The starting design is a 79-residue minibinder that lays two strands along the strands of a Pseudomonas transcriptional regulator, while two helices cover nearby hydrophobic surface.

Target sequence: MQTTLKSAAELGELIRRARKAQNIRQDDAAGSIGVSENFLGKVERGSESVQWGKLFQVLDGLGLRLIVDLPDEVEKLPGEPEA

Starting binder: SHIIPFGKGKGKNLVIPMGDDVPYSAAFLKFLIDMLKYYKREAKKDPNFPKRDYEMLKAMLKRVIARRKAALAAEAAAQ

Predicted complex (target, then binder):
């Protein structure tokens, strides 16, 4: 099952829903994942200023996978550096 | 379409659709730029890092940023 998102707020809501669907308190989930409760709360509220390494820990801990879906036209672009 | 996966979860796929006609706020674009920076740092740690995925994501983000810049310029000209 796939869910699309276009904002950090949508991502945060989906993370919160996934945690609640598993019947896990925020403090317990944060402890199990290895992040602070404050960090998990910030992510669930839709912060755009988060450490992506910790964000991936949250996703992995809740059984979620983030996918970026690129159009086929991008696959035809040159692989050369943009510098 | 080309799919760049993050993480190892098996429950749900949360999909960020990146296309020329997908409108993003400035804040969400910054959020995605920070994701690209994370990818770059991971590439320094792992010689098997999928560099092609990084380059494709970078190219798409540049196109999205350029499109947003053009839209803002068109909006300013319409005033």
């Amino acid at each position: 099952m796939q869910t699309t998102l276009k904002s950090a707020a949508e991502l945060g809501e989906l993370i919160r829903r996934a945690r609640k669907a598993q019947n896990i308190r925020q403090d317990d989930a944060a402890g199990s994942i290895g992040v602070s409760e404050n960090f998990l709360g910030k992510v669930e509220r839709g912060s755009e200023s988060v450490q992506w390494g910790k964000l991936f820990q949250v996703l992995d801990g809740l059984g979620l996978r983030l996918i970026v879906d690129l159009p086929d036209e991008v696959e035809k672009l040159p692989g050369e550096p943009e510098a | 379409s080309h799919i760049i996966p993050f993480g190892k979860g098996k429950g749900k796929n949360l999909v960020i659709p990146m296309g020329d006609d997908v409108p993003y706020s400035a804040a969400f674009l910054k959020f995605l730029i920070d994701m690209l920076k994370y990818y770059k740092r991971e590439a320094k740690k792992d010689p098997n890092f999928p560099k092609r995925d990084y380059e494709m994501l970078k190219a798409m983000l540049k196109r999205v940023i350029a499109r947003r810049k053009a839209a803002l310029a068109a909006e300013a000209a319409a005033q």

The binder's first strand pairs with target L66, V68 and L70, and its second runs between target T3–L5 and R65–D69. All structures and binding effects here are computed estimates that await experimental testing. Each candidate is built from the best design so far, the incumbent, and compared with it.

What follows from K to A at position 10 and K to R at position 12? Binder K10 grazes target G63, while K12 rests against target M1 and L64. Predicted binding is essentially unchanged, so the incumbent stays. R12 keeps the backbone hydrogen bonds to target G63 and R65, which may explain the tolerance.

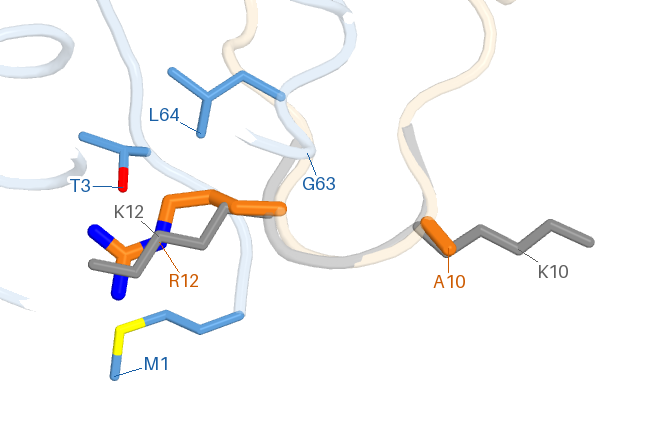
K to R at 12 and K to A at 10, old side chains gray and new orange, with target M1, T3, G63 and L64 in blue. These views use one predicted model apiece and draw its polar contacts as dashes; the description keeps to bonds found in a majority of the models.

What about F to P at position 6, L to Y at 14 and F to I at 31? The original residues contact hydrophobic patches around target F56, L5 and W52, respectively. A large loss is predicted, with no reliable binding pose. Proline cannot donate a backbone hydrogen bond and may disrupt strand pairing, though any of the three could contribute.

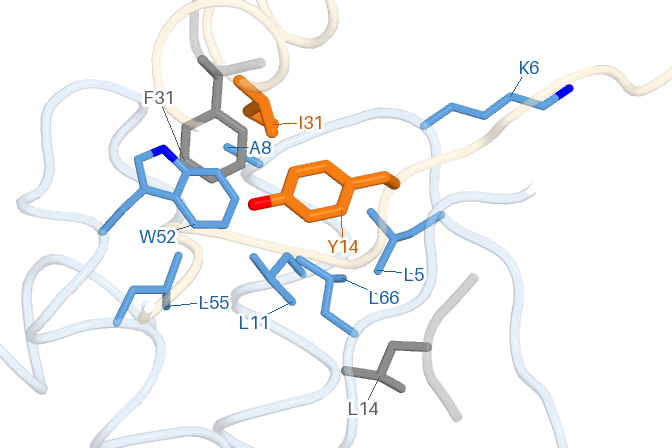
L to Y at 14 and F to I at 31, overlaid on the incumbent's pose near target L5, W52 and L66.

How does the binder take I to V at position 3, M to I at 18 and Y to R at 38? I3 touches target I67, M18 meets target V68 and L70, and Y38 covers target W52, G53 and F56. The result is a predicted loss and an uncertain placement. Reduced hydrophobic coverage is one possible cause.

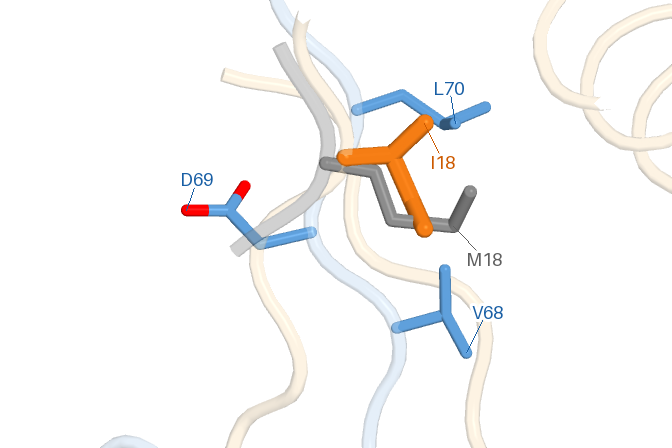
M to I at 18, beside target V68, D69 and L70.

What happens with Y to K at position 38 and M to E at 60? Y38 lies on the target's aromatic patch, and M60 on target L70, P71 and V74. This candidate suffers a large predicted loss and cannot be placed confidently. Both mutations bring charge to nonpolar surfaces, where shedding water is probably costly.

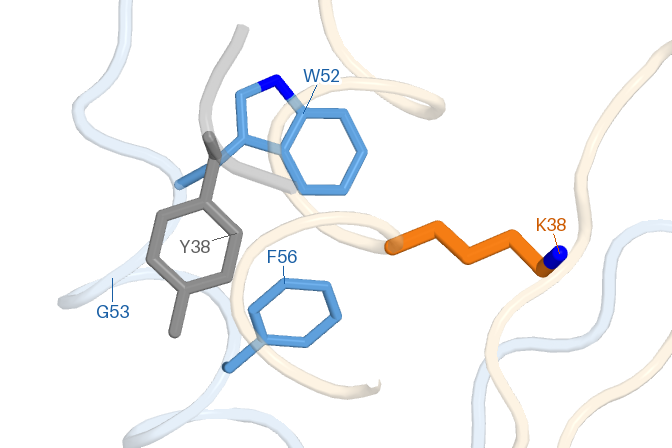
Y to K at 38, overlaid on the incumbent's pose near target W52, G53 and F56.

Do S to H at position 1, L to R at 57 and K to R at 62 matter? S1 hydrogen-bonds to target D69, L57 touches target V68, and K62 has no lasting partner. The prediction hardly moves, and the incumbent remains. H1 keeps the bond to D69. R57 lets go of V68, but binder M60 now reaches it, perhaps compensating.

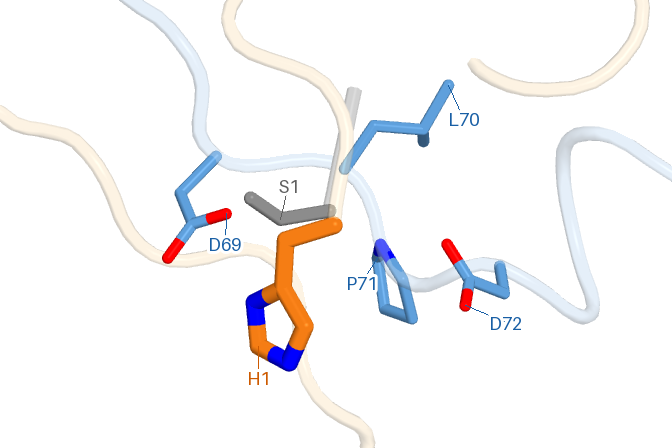
S to H at 1, with target D69 through D72.

Where do F to K at position 6, P to I at 17 and M to L at 35 lead? F6 nestles against target F56, L66 and V68, P17 against target K6, and M35 against target W52. They bring a large predicted loss, without a dependable pose. Lysine seems ill suited to the hydrophobic site at position 6, although its effect is not isolated.

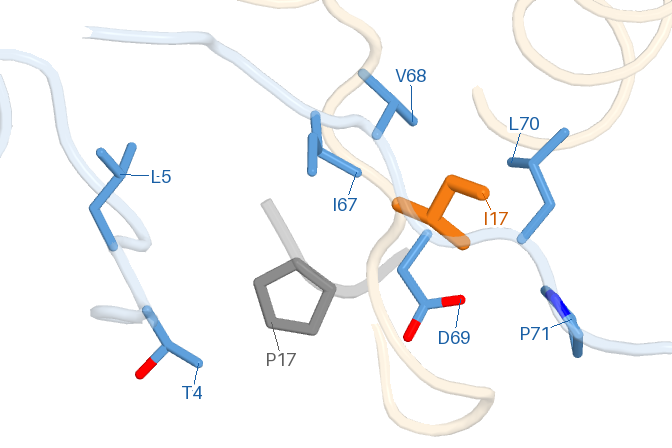
P to I at 17, overlaid on the incumbent's pose near target T4, L5 and D69.

What comes of I to L at position 4 and M to V at 35? I4 leans on target L70, and M35 on target W52. The predicted loss is large, and the binding geometry is unresolved. Valine is shorter than methionine and less comfortable in a helix, so it may support the W52 contact poorly.

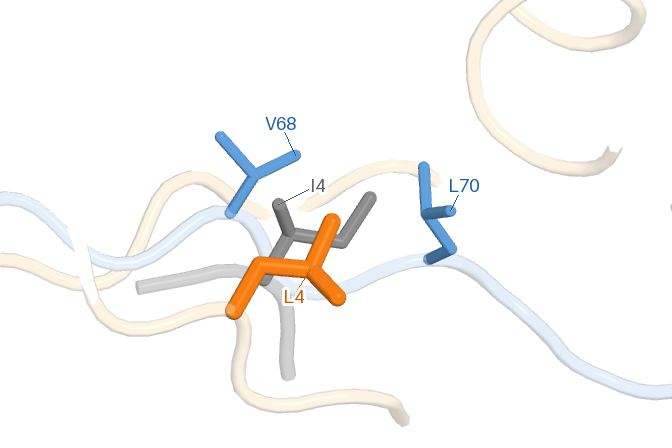
I to L at 4, beside target V68 and L70.

How do N to A at position 13, F to Q at 28 and E to Q at 55 fare? N13 hydrogen-bonds to target R65, F28 spans target L5 through A8, and E55 only brushes target E80. A loss is predicted, with no trustworthy pose. Removing either the asparagine's polar group or the phenylalanine's broad ring could account for it.

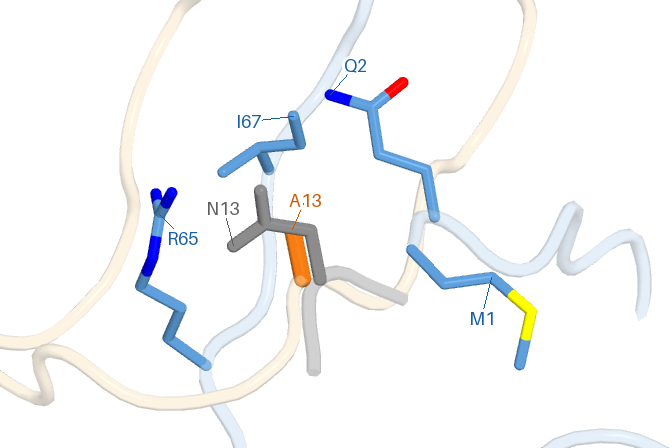
N to A at 13, among target M1, Q2, R65 and I67.

What is the effect of M to P at position 18 and L to Q at 57? Both original residues touch target V68, and M18 also pairs its backbone with target D69. The candidate shows a large predicted loss and no settled placement. Proline may break that pairing, while glutamine offers V68 less hydrophobic surface.

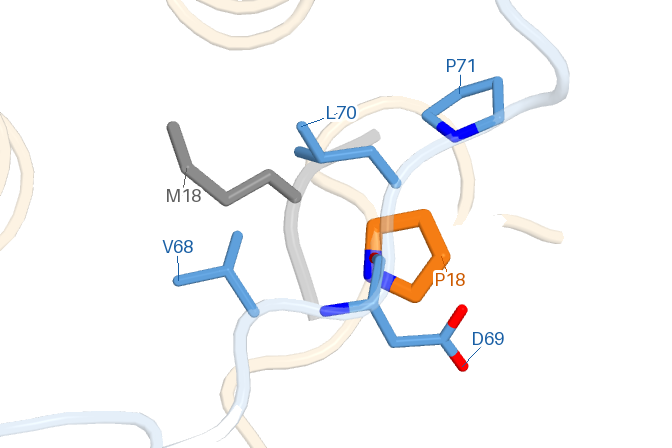
M to P at 18, with target V68 through P71.

What do I to L at position 3 and L to E at 61 do? I3 sits on target I67, whereas L61 makes no sustained contact. They give a predicted gain, and this candidate becomes the incumbent. L3 reaches target D69 as well as I67, while E61 stays off the target. Binder I4 gains contact with target V68 and binder Y39 with target F56, though F6 loses its side-chain contact with target L66. The interface may settle more snugly, but neither mutation can be credited alone.

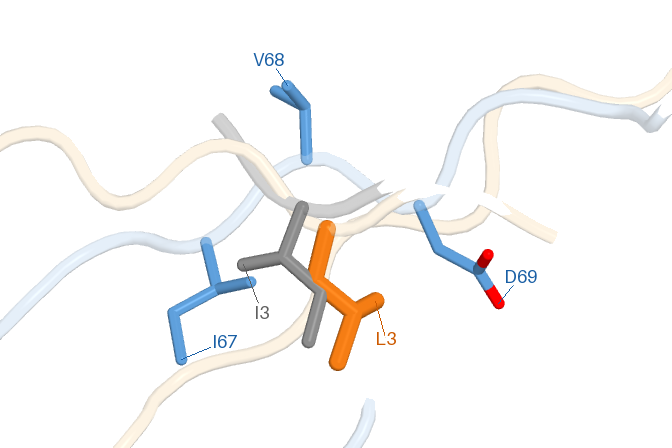
I to L at 3, beside target I67, V68 and D69.

How about P to M at position 5, P to S at 17 and A to K at 27? In this incumbent, P5 touches target R65, P17 touches target T4, and A27 skims target E48. A large predicted loss follows, leaving the pose in doubt. The prolines may help hold the strands in shape, a restraint their replacements would relax.

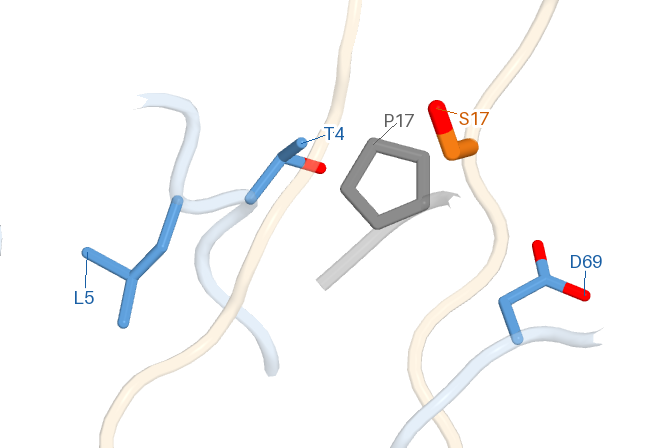
P to S at 17, overlaid on the incumbent's pose near target T4, L5 and D69.

What results from N to R at position 13 and M to L at 18? N13 hydrogen-bonds to target M1, T3 and R65, and M18 lies along target V68 through L70. Neither gain nor loss is evident in the prediction, so neither mutation is kept. R13 retains the T3 backbone bond but drops the others, suggesting they are dispensable here. L18 preserves the backbone pairing and hydrophobic contacts of methionine.

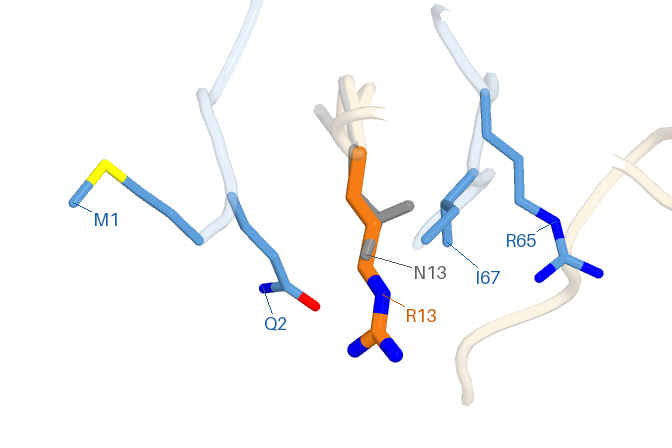
N to R at 13, among target M1, Q2, R65 and I67.

Does anything shift with H to K at position 2, I to L at 4 and Y to F at 24? H2 contacts target L70 and E75, I4 target V68 and L70, and Y24 target K6. Predicted binding stays about level, and the incumbent holds. The first strand's pairing survives, and F24 still meets target K6. Leucine thus looks tolerable at position 4, casting suspicion on V35 in the earlier candidate that combined them.

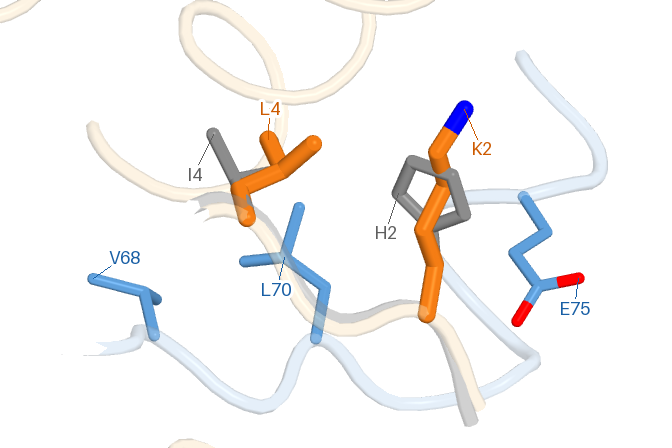
H to K at 2 and I to L at 4, with target V68, L70 and E75.

What if I to L at position 4 joins F to L at 6 and K to T at 12? The outgoing side chains touch target V68 and L70, target F56 and V68, and target L64, respectively. The predicted gain is large, and all three mutations pass into the new incumbent. L4 keeps the same partners, L6 adds side-chain contact with target L66, and T12 adds target M1. Leucine may fit more easily beside F56 in this setting, and threonine generally favors strands, but their contributions cannot be separated.

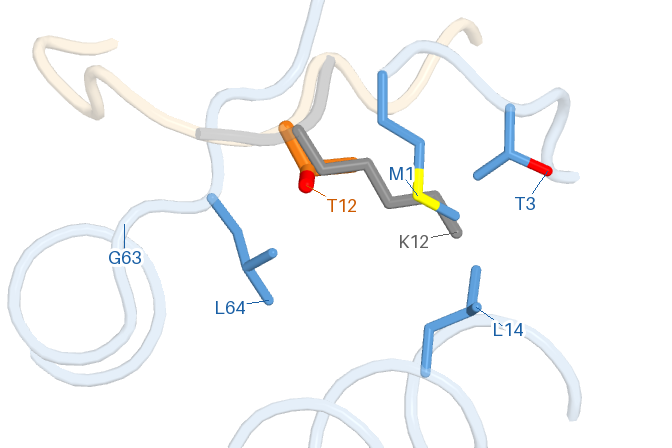
K to T at 12, near target M1, T3, G63 and L64.

How does the design respond to L to F at position 6, K to E at 58 and M to E at 60? L6 contacts target F56, L66 and V68, K58 has no regular partner, and M60 covers target L70, P71 and V74. It takes a large predicted loss. F6 keeps leucine's partners, but E60 holds only L70, so uncovering P71 and V74 plausibly contributes.

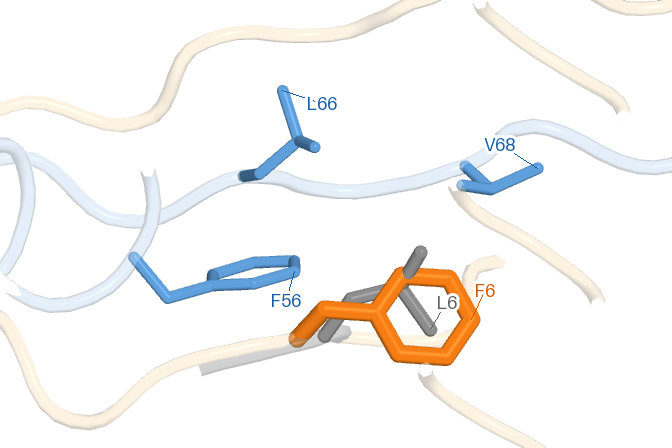
L to F at 6, beside target F56, L66 and V68.

And if L to F at position 6 comes with L to A at 72? L6 occupies the same hydrophobic site, while binder L72 makes no persistent target contact. Again a large loss is predicted. The F6 side chain touches only target F56, and binder Y39 loses its own contact with that residue. The two binder rings may compete for room, although an indirect effect of A72 remains possible.

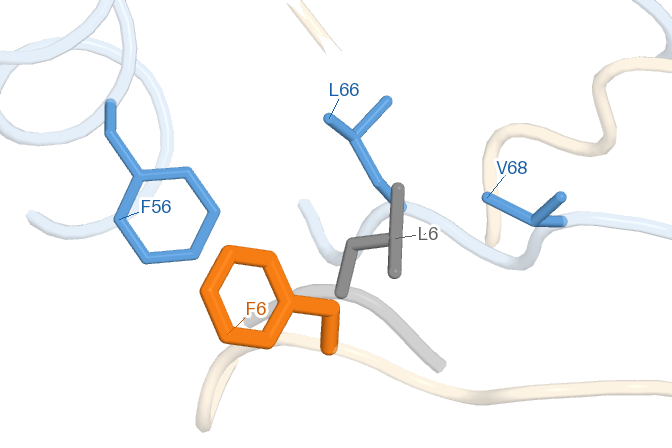
L to F at 6, with target F56, L66 and V68.

What does L to F at position 6 yield alongside R to K at 41 and M to E at 60? L6 and M60 cover the patches around target F56 and V74, and R41 has no stable contact. This combination also produces a large predicted loss. F6 retains leucine's contacts, while E60 again gives up target P71 and V74, and binder M56 slips off V74 too. Glutamate appears unsuitable there, though it is not tested alone.

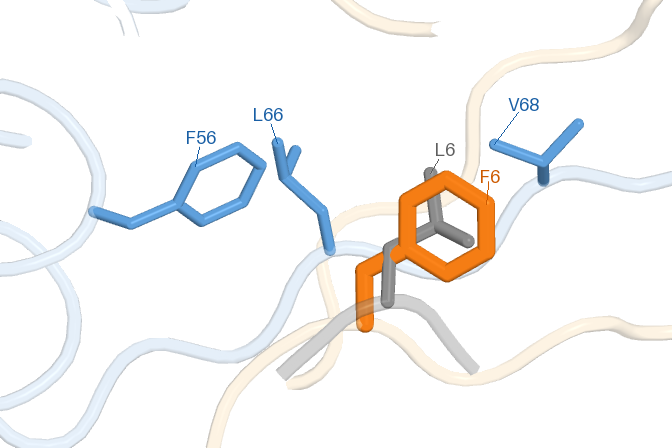
L to F at 6, near target F56, L66 and V68.

How do L to I at position 4, G to L at 9 and L to I at 14 play out? L4 touches target V68 and L70, G9 lightly meets the target around G63, and binder L14 sits among target L5, L64 and L66. The prediction is a large loss. Both isoleucines keep the earlier partners, and I14 adds the target's own L14, so these contacts do not explain it. Elsewhere, binder L6 leaves target F56 and binder D20 approaches the like-charged target E73, possibly because replacing glycine strains the loop and shifts the fit.

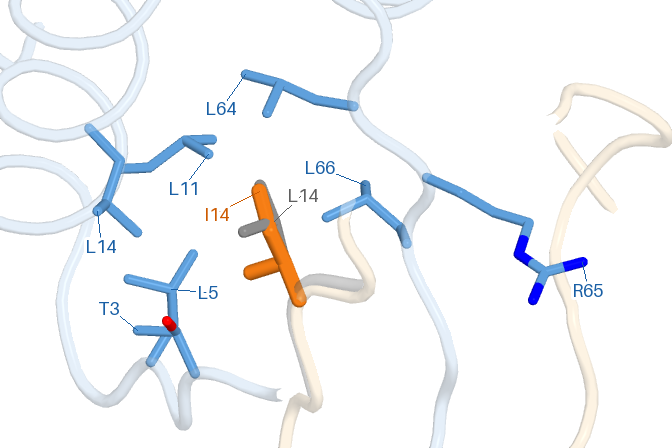
L to I at 14, among target L5, L11, L14, L64 and L66.

What emerges from L to F at position 6, K to R at 37 and Y to L at 39? L6 and Y39 both touch target F56, while K37 has no consistent partner. A gain is predicted, and the candidate replaces the incumbent. F6 and L39 both contact F56, R37 stays free, and binder K8 gains a backbone hydrogen bond to target D60. A smaller residue at 39 may make room for phenylalanine at 6, which would fit the losses when F6 returns alongside Y39, but no candidate isolates this pairing.

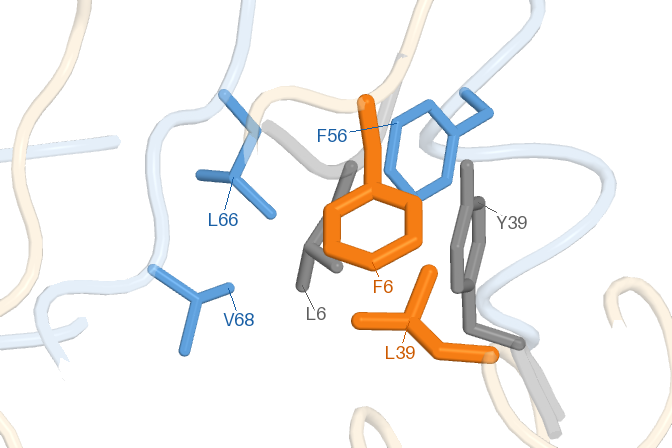
L to F at 6 and Y to L at 39, with target F56, L66 and V68.

This candidate is the best overall, with a large predicted gain over the start and a confidently modelled interface. It carries I to L at positions 3 and 4, K to T at 12, K to R at 37, Y to L at 39 and L to E at 61.

Final binder: SHLLPFGKGKGTNLVIPMGDDVPYSAAFLKFLIDMLRYLKREAKKDPNFPKRDYEMLKAMEKRVIARRKAALAAEAAAQ

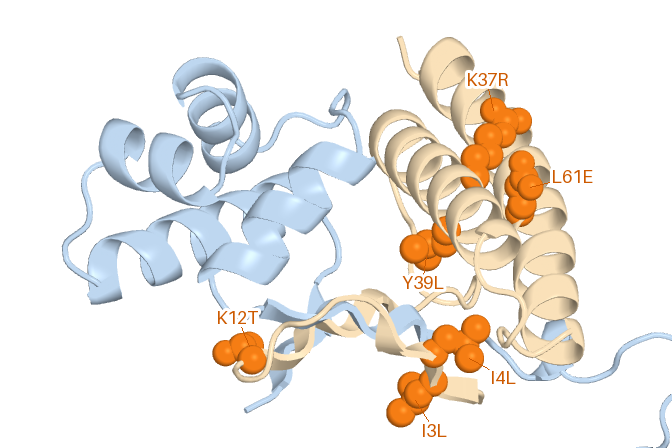
The final complex, with the target pale blue, the binder pale orange and side chains that differ from the start as orange spheres.

The predictions favor a binder that pairs with this target's strands and covers the hydrophobic surface beside them. Binder positions 2, 4, 6, 12 through 16 and 18 supply the backbone pairing. Favored side chains include leucine at 3, 4 and 14, threonine at 12, and methionine or leucine at 18. Position 6 calls for a hydrophobic residue, apparently best chosen together with position 39, since both meet target F56.

On the helices, the best design keeps F28 against target K6 through A8, F31, M35 and Y38 around target W52, and M56 and M60 over target L70 and V74. Binder positions 1, 2 and 13 tolerate other polar residues. Because the mutations come in groups, the cautions are inferences: the predictions discourage proline at 6 or 18, charge at 6, 38 or 60, and giving up the binder's P5, G9, P17 or M35.